# A nanobody against an Ostreococcus phosphotransfer protein

The surface this nanobody covers is helical and acidic, with aspartate and glutamate side chains set beside a nonpolar patch of methionine and tyrosine. It belongs to a histidine-containing phosphotransfer protein from Ostreococcus, and the chain shown may be just one domain. All structures and binding effects here are inferred by computation, not observed.

Target sequence: MPGGSKSARGVAKPEEDGDADKEEETLEKLEARVKDEKDEALMAELLAMEKIAFDPTNTLLNRGQFNELLDLQTETEPDFMQEIVDMYCDDSHTMLDELKGILTEAEKRTTSGYDAARATLHKLRGASSTLGAEGIQNVCESIREAIVSESVDAMVKGPGSLEELENRLNELKTFLKKYVCVARECTVRKLAR

Starting nanobody: QVQLVETGGGLVQTGGSLRLSCKASGRAADANTMGWFRQAPGKERDFVAKITRHGGATTYADSVKGRFTISRDNASNMVYLLMNNLKPEDTAVYYCAAKWLGLGSLRSPESYDYWGQGTQVTVSS

The predicted pose of the binder on its target:
């Protein structure tokens, strides 16, 4: 079983660590566990992750869009999704840092700063659209609207802001890193979905 | 102007080791993905390895996996390729390449925006 999808949240849990220690498996431990796991357990894990990912109420990933991309991964090219995810995680890290550098600094919230921020939001929305990451697309649009209205609080904090963008990106990156590891092994073993 | 400069090529015996360096400047220094490609005489330019900027995620061609290691130092804008257990079939001109933001095939030369001039690696029997 991979690191939990939700077990620790809201549970009557201990002590000084509270809920903050929902530590995910390290990538190394995940890779080792997945290679040792039985076929049936791997498929069950994959399907459970997809059920969470494609739940329309959470807007993590659009099923149709993501599956069209996943269909390009084959047993002879099993690293396809890993390469896409590596690029997305790296690109979105850069784009988030740029947005933060502009929108959280009063000296940078100039006409040219906002132009750069809008361009970066457009790129992030495009990359997220390729994966079907609808929640991130929506937040990018909200931040763009906050820039148009020049509402600094709406840019930075709360729903539809940089704060939500960062949280959603972290959630998606954590999911994708685990998912591609499990999906790759299922593909290599030629397991049916 | 030249934005990627490879150094460290040369002649080495089979089984030997060599470390290539690539200095990035200008726009290439800000590239997210850096890669190494190689071109043997009479052949097309082939993917060797890539590394991302932030996560350091690496991918290697099957023919070099376990023998070559790509690394980068973002502070100095350097990318390295450590080549161990070299074989005659590793003989080629090695190119450093840089890719801007955007999803694309990391194994395809067409996905990379900046290229160095190349450095010759020759592995003798």
């Amino acid at each position: 079983m991979p690191g939990g999808s939700k077990s620790a949240r809201g549970v009557a849990k201990p002590e000084e660590d509270g809920d903050a220690d929902k530590e995910e498996e390290t990538l190394e431990k995940l890779e080792a566990r997945v290679k040792d796991e039985k076929d049936e357990a791997l498929m069950a894990e994959l399907l459970a992750m997809e059920k969470i990912a494609f739940d329309p109420t959470n807007t993590l990933l659009n099923r149709g869009q993501f599956n069209e991309l996943l269909d390009l991964q084959t047993e002879t090219e099993p690293d396809f999704m890993q390469e896409i995810v590596d690029m997305y995680c790296d690109d979105s890290h850069t784009m988030l840092d740029e947005l933060k550098g502009i929108l959280t600094e009063a000296e940078k919230r100039t006409t040219s700063g906002y132009d750069a921020a809008r361009a970066t939001l457009h790129k992030l929305r495009g990359a997220s659209s390729t994966l079907g990451a609808e929640g991130i697309q929506n937040v990018c649009e909200s931040i763009r609207e906050a820039i148009v209205s020049e509402s600094v609080d709406a840019m930075v904090k709360g729903p539809g802001s940089l704060e939500e963008l960062e949280n959603r990106l972290n959630e998606l990156k954590t999911f994708l890193k685990k998912y591609v590891c499990v999906a790759r092994e299922c593909t290599v073993r030629k397991l049916a979905r | 102007q030249v934005q990627l400069v490879e150094t460290g090529g040369g002649l080495v015996q089979t089984g030997g080791s060599l470390r290539l360096s690539c200095k990035a400047s200008g726009r290439a220094a800000d590239a997210n993905t850096m890669g190494w490609f190689r071109q043997a005489p009479g052949k097309e330019r082939d993917f060797v390895a890539k590394i991302t900027r932030h996560g350091g995620a690496t991918t290697y061609a099957d023919s070099v996996k376990g023998r070559f290691t790509i690394s980068r130092d973002n502070a100095s804008n350097m990318v390295y390729l450590l080549m161990n257990n070299l074989k005659p079939e590793d003989t080629a001109v090695y190119y450093c390449a840089a890719k801007w933001l955007g999803l694309g095939s990391l194994r395809s030369p067409e996905s990379y925006d900046y290229w160095g001039q190349g450095t010759q690696v020759t592995v003798s029997s």

Numbering runs sequentially along each chain, without an antibody numbering scheme. The binder's CDR1 and CDR2 loops gather around target Asp90, while CDR3 stretches from Glu83 across Met87 to Asp91 and Thr94. Each mutant is made from the current lead, initially the starting nanobody, and compared with it. Replacements always refer to the binder.

## CDR3 and CDR2 over the helical face

The way I see it, Leu101→Ile is a predicted loss for binding. This CDR3 leucine rests against target Asp91 and Thr94, but the mutant has no reliable pose. Isoleucine is the same size and branches closer to the backbone, so shape may be the difficulty.

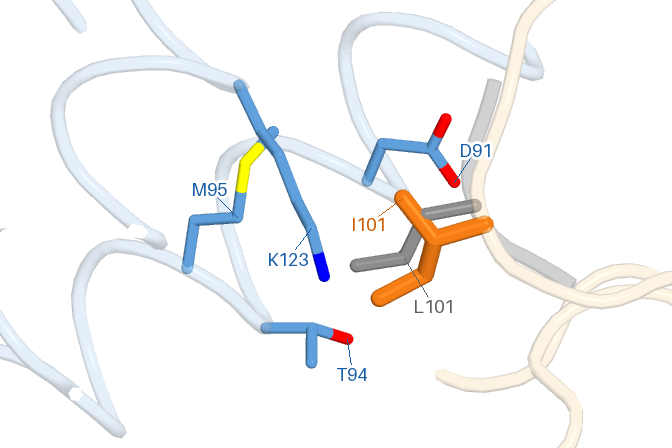
Leu101→Ile overlaid on the earlier pose near target Asp91 and Thr94, with the old side chain gray, the new one orange and target residues blue. Only one of the repeated predictions is pictured each time, with dashes for its possible hydrogen bonds; a bond that most other predictions lack is treated as absent in the text.

With Thr52→His, predicted binding comes out weaker than for the current lead. The CDR2 threonine lies against target Asp90. The histidine mutant cannot be placed confidently, perhaps because a ring needs more room.

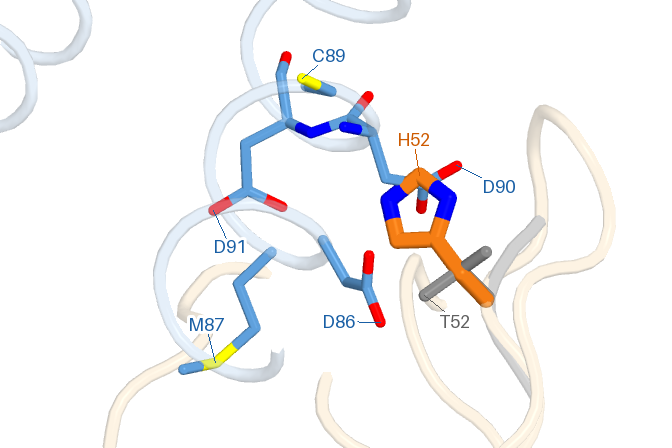
Thr52→His overlaid on the earlier pose near target Asp86 and Asp90.

Flagging Leu103→Asp: probably looser than the current lead, by prediction. The CDR3 leucine covers target Met87, Tyr88 and Thr130, and the mutant's pose is uncertain. Burying a carboxylate in a largely nonpolar patch, with acids nearby, is likely to be costly.

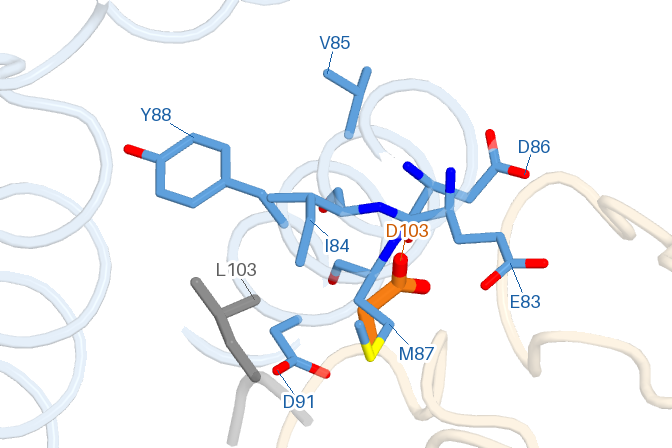
Leu103→Asp overlaid on the earlier pose near target Met87 and Tyr88.

I read Trp100→Glu as a large predicted gain, and it becomes the current lead. Neither side chain at this CDR3 position holds a steady contact with the target. Elsewhere, binder Gly55 gains a backbone hydrogen bond to target Asp90, and binder Leu103 reaches target Ala127. The effect seems indirect, possibly a change in how the loops sit.

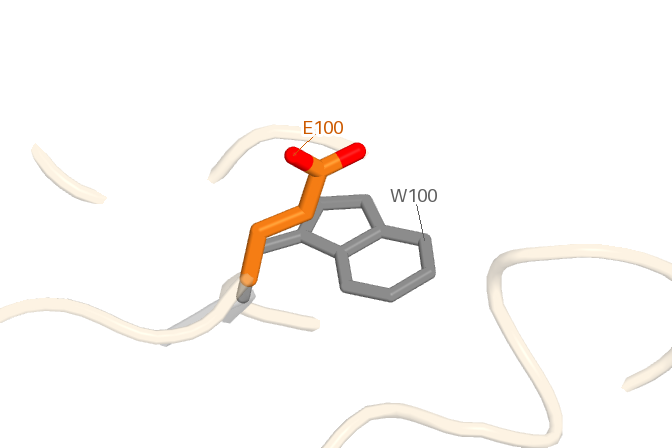
Trp100→Glu, with no target residue close enough to be drawn.

## The target's acidic stretch and the residues facing it

With Thr59→Phe, modelled binding comes out far weaker than for the current lead. The CDR2 threonine only grazes target Glu83, whereas phenylalanine presses against Gln82, Glu83 and Asp86. However, binder Lys50 loses its salt bridge to Asp86, and nonpolar contact with polar residues is probably poor compensation.

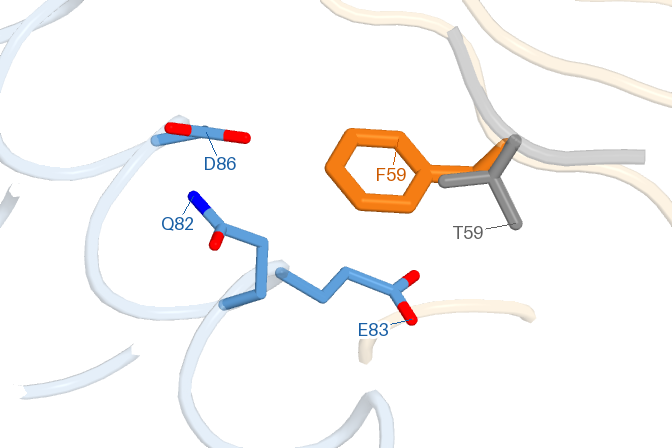
Thr59→Phe beside target Gln82, Glu83 and Asp86.

Gly55→Asn gets flagged as much looser in the prediction. This CDR2 glycine hydrogen-bonds to target Asp90 through its backbone, and the mutant has no dependable pose. Asparagine could in principle make the same bond, so the contacts leave the loss unexplained.

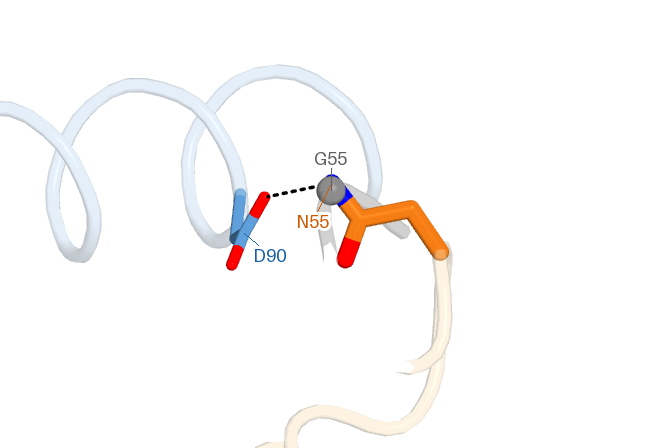
Gly55→Asn near target Asp90.

As I see it, Thr52→Ser is a large loss for predicted binding. In the current lead, the threonine fits against target Asp86 and Asp90, while the serine mutant's placement is uncertain. Serine keeps the hydroxyl but lacks the methyl group, which may fill space or orient the side chain.

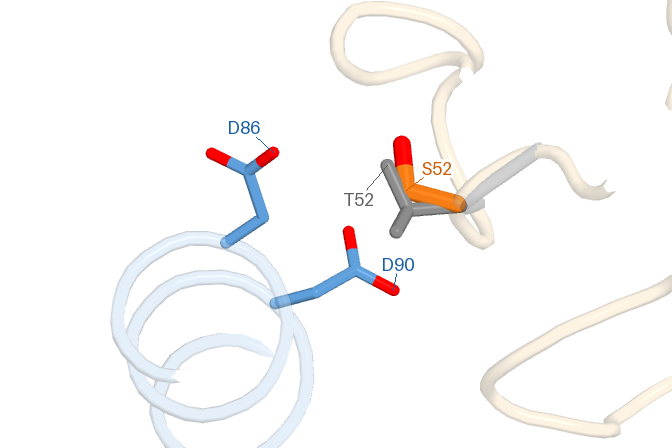
Thr52→Ser overlaid on the earlier pose near target Asp86 and Asp90.

With Arg107→Leu, computed binding comes out much weaker. The CDR3 arginine forms a salt bridge with target Glu83, which leucine cannot do, and no convincing pose emerges. The positive charge appears important at this end of the helix.

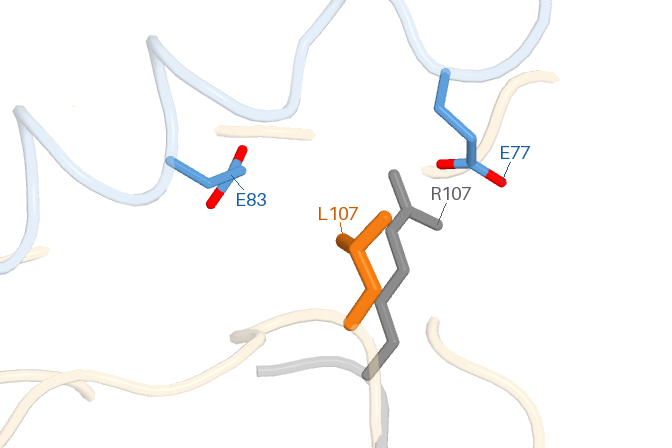
Arg107→Leu near target Glu77 and Glu83.

Flagging His54→Thr: expected to be far looser than the current lead. The CDR2 histidine rests on target Asp90 and His93, hydrogen-bonds to Thr94 and bonds to Asp90 through its backbone. The mutant lacks a reliable pose, and threonine may be too short to span these partners.

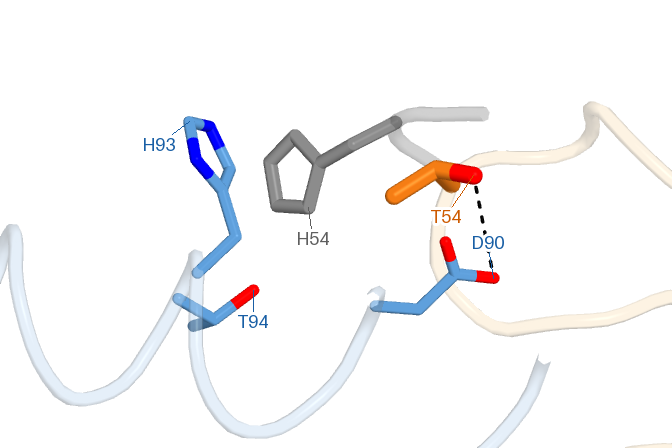
His54→Thr near target Asp90, His93 and Thr94.

To my eye, Gly55→Glu is a predicted gain, and it joins Glu100 in the current lead. Glutamate retains the backbone bond to target Asp90 and adds a salt bridge to target Lys177, a pairing that neutral asparagine could not offer. Binder Thr52 also gains a hydrogen bond to Asp90, and binder Thr59 settles against target Glu83. The gain comes despite a possible repulsion between the binder's framework Lys65 and target Arg184, now close together.

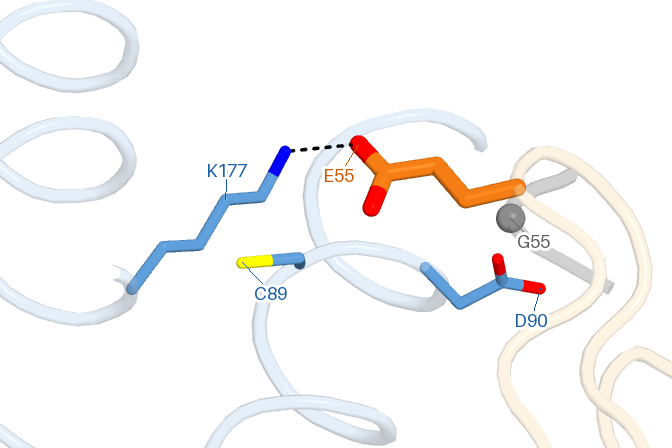
Gly55→Glu near target Asp90 and Lys177.

## Around the target's Thr94 and Met87

With Asn32→Tyr, predicted binding comes out far weaker than for the current lead. The CDR1 asparagine hydrogen-bonds to target Asp91, Thr94 and the backbone of Asp90. The tyrosine mutant cannot be positioned with confidence, and its long ring probably cannot reproduce this compact network.

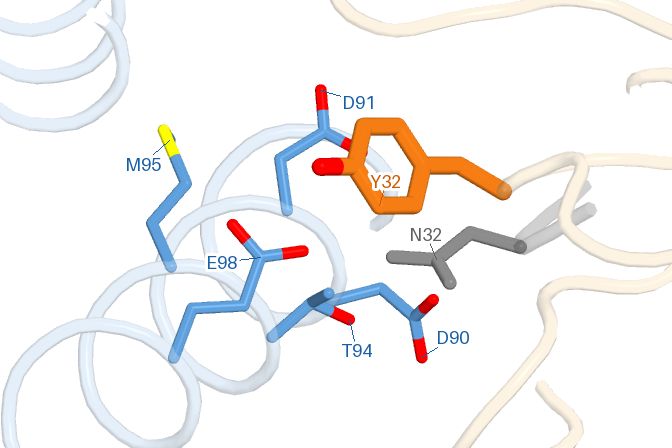
Asn32→Tyr near target Asp90, Asp91 and Thr94.

Leu103→Phe earns a flag as probably looser in the model. The ring keeps leucine's contacts with target Met87, Ala127 and Thr130, but trades Tyr88 for Ile84. Binder Thr59 and Leu106 both lose their packing against target Glu83, suggesting that the rigid ring shifts the fit nearby.

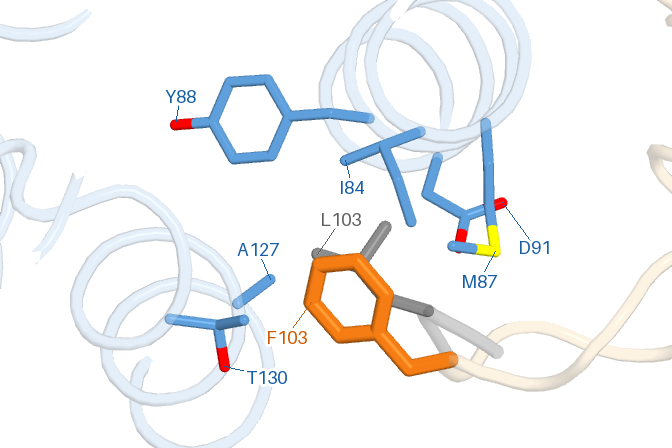
Leu103→Phe among target Ile84, Met87, Tyr88, Ala127 and Thr130.

The way I read it, His54→Gln is a large predicted loss. Yet glutamine keeps the backbone bond to target Asp90, the packing on Asp90 and His93, and the hydrogen bond to Thr94. The contacts do not explain this result.

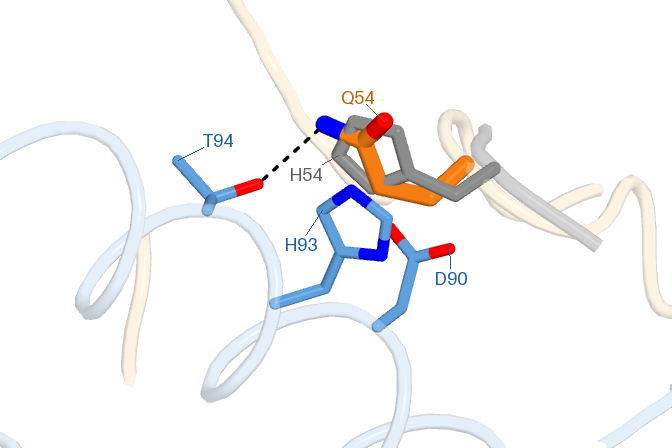
His54→Gln beside target Asp90, His93 and Thr94.

With Leu103→Met, modelled binding comes out about equal to the current lead, which keeps leucine. Methionine also exchanges target Tyr88 for Ile84 while holding Met87, Ala127 and Thr130, and binder Thr52 loses its hydrogen bond to target Asp90. A flexible nonpolar chain may adapt to this patch more easily than phenylalanine does.

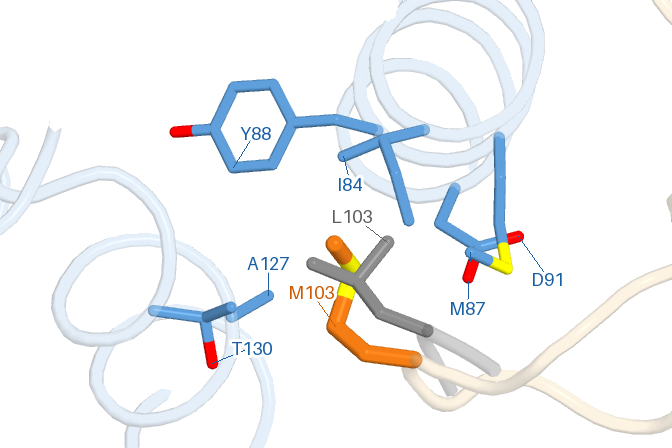
Leu103→Met among target Ile84, Met87, Tyr88, Ala127 and Thr130.

Flagging Leu106→Val: probably tighter by prediction, so it is carried forward with Glu55 and Glu100. Both side chains at this CDR3 position lie against target Glu83 and Met87, but binder Thr59 now hydrogen-bonds to Glu83. The shorter valine may leave room for that bond to form.

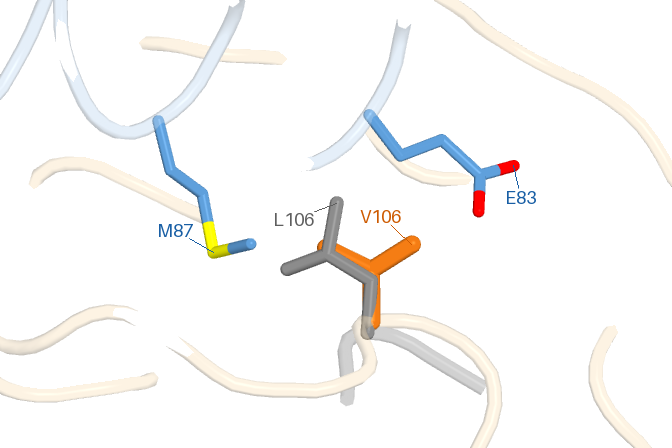
Leu106→Val beside target Glu83 and Met87.

## Beside the target's Asp86 and Met87

I take Thr52→Trp to be a large loss for predicted binding. The threonine sits against target Asp86 and Asp90 and hydrogen-bonds to the latter. Tryptophan yields no trustworthy pose, plausibly because it overfills the space.

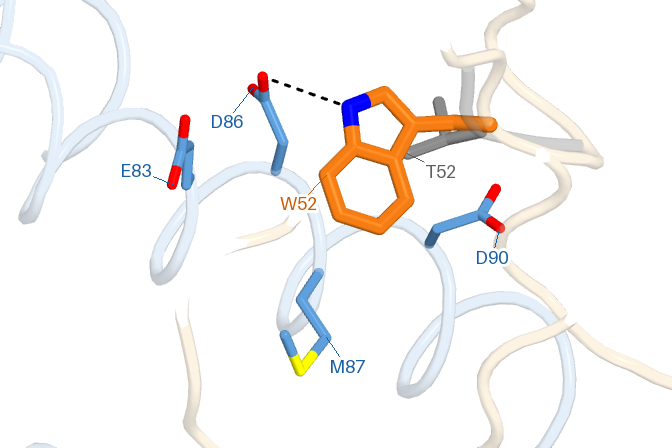
Thr52→Trp near target Asp86, Met87 and Asp90.

With Gly104→Asn, computed binding comes out about the same, and the current lead keeps glycine. This CDR3 glycine merely brushes target Ile84 and Met87, and asparagine brushes only Met87. Binder Leu103 gains contact with Ile84, to no evident benefit.

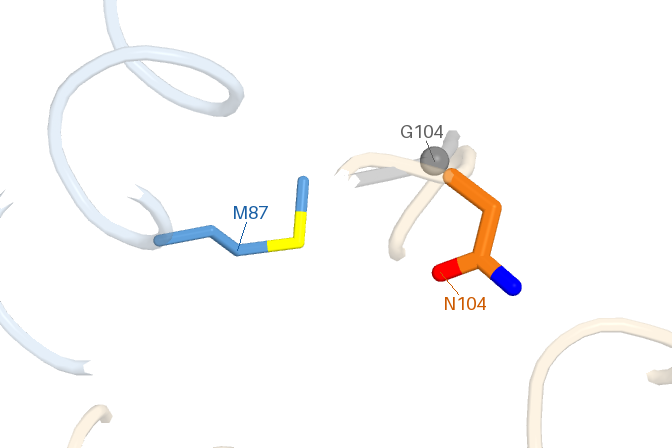
Gly104→Asn near target Met87.

I flag Thr52→Phe as probably looser than the current lead in the prediction. The ring touches target Asp86, Met87 and Asp90 but cannot supply threonine's hydrogen bond, although binder Asn32 gains one to Asp90. Binder Lys50 loses its salt bridge to Asp86, binder Thr59 loses its hold on Glu83, and binder Glu55 comes near the like-charged Asp86. The added bulk seems to disturb the surrounding polar network.

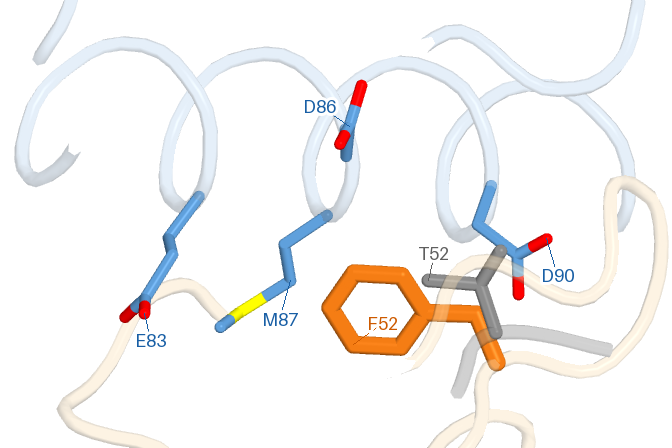
Thr52→Phe beside target Glu83, Asp86, Met87 and Asp90.

## The interface as a whole

The best design combines Gly55→Glu/Trp100→Glu/Leu106→Val. It is predicted to bind far better than the starting nanobody, and its interface is modelled with confidence.

Final nanobody: QVQLVETGGGLVQTGGSLRLSCKASGRAADANTMGWFRQAPGKERDFVAKITRHEGATTYADSVKGRFTISRDNASNMVYLLMNNLKPEDTAVYYCAAKELGLGSVRSPESYDYWGQGTQVTVSS

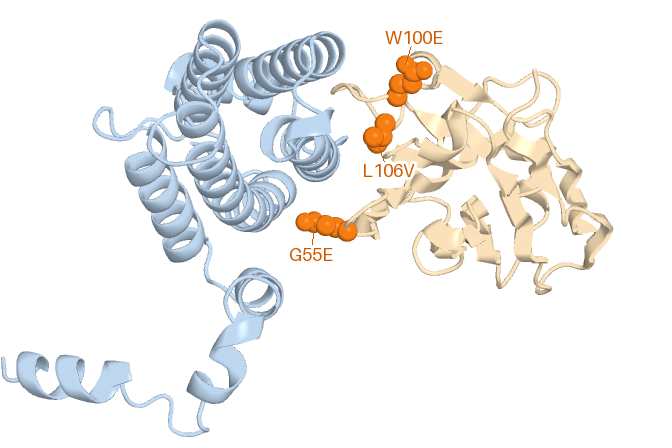
The final complex, with the target pale blue, the binder pale orange and side chains that differ from the start as orange spheres.

The predictions favor a closely fitted polar network around target Asp90, Asp91 and Thr94, supplied by binder Asn32, Thr52, His54 and the nearby backbone. Position 52 prefers threonine to both serine and rings, and position 54 prefers histidine to threonine or glutamine.

They also favor charges matched to local partners: binder Lys50 with target Asp86, Arg107 with Asp79 and Glu83, and Glu55 with Lys177. Even on an acidic face, an acid can help where it reaches a lysine. Glutamate is also preferred to tryptophan at binder position 100, away from direct contact.

Over target Met87, the modelled preference is for moderate nonpolar side chains in the binder: leucine or methionine at 103 and valine at 106, with leucine kept at 101 beside target Asp91. The predictions argue against a carboxylate at 103, removing the charge at 107, and aromatic rings at 32, 52, 59 or 103, where extra bulk appears to disrupt more than it adds.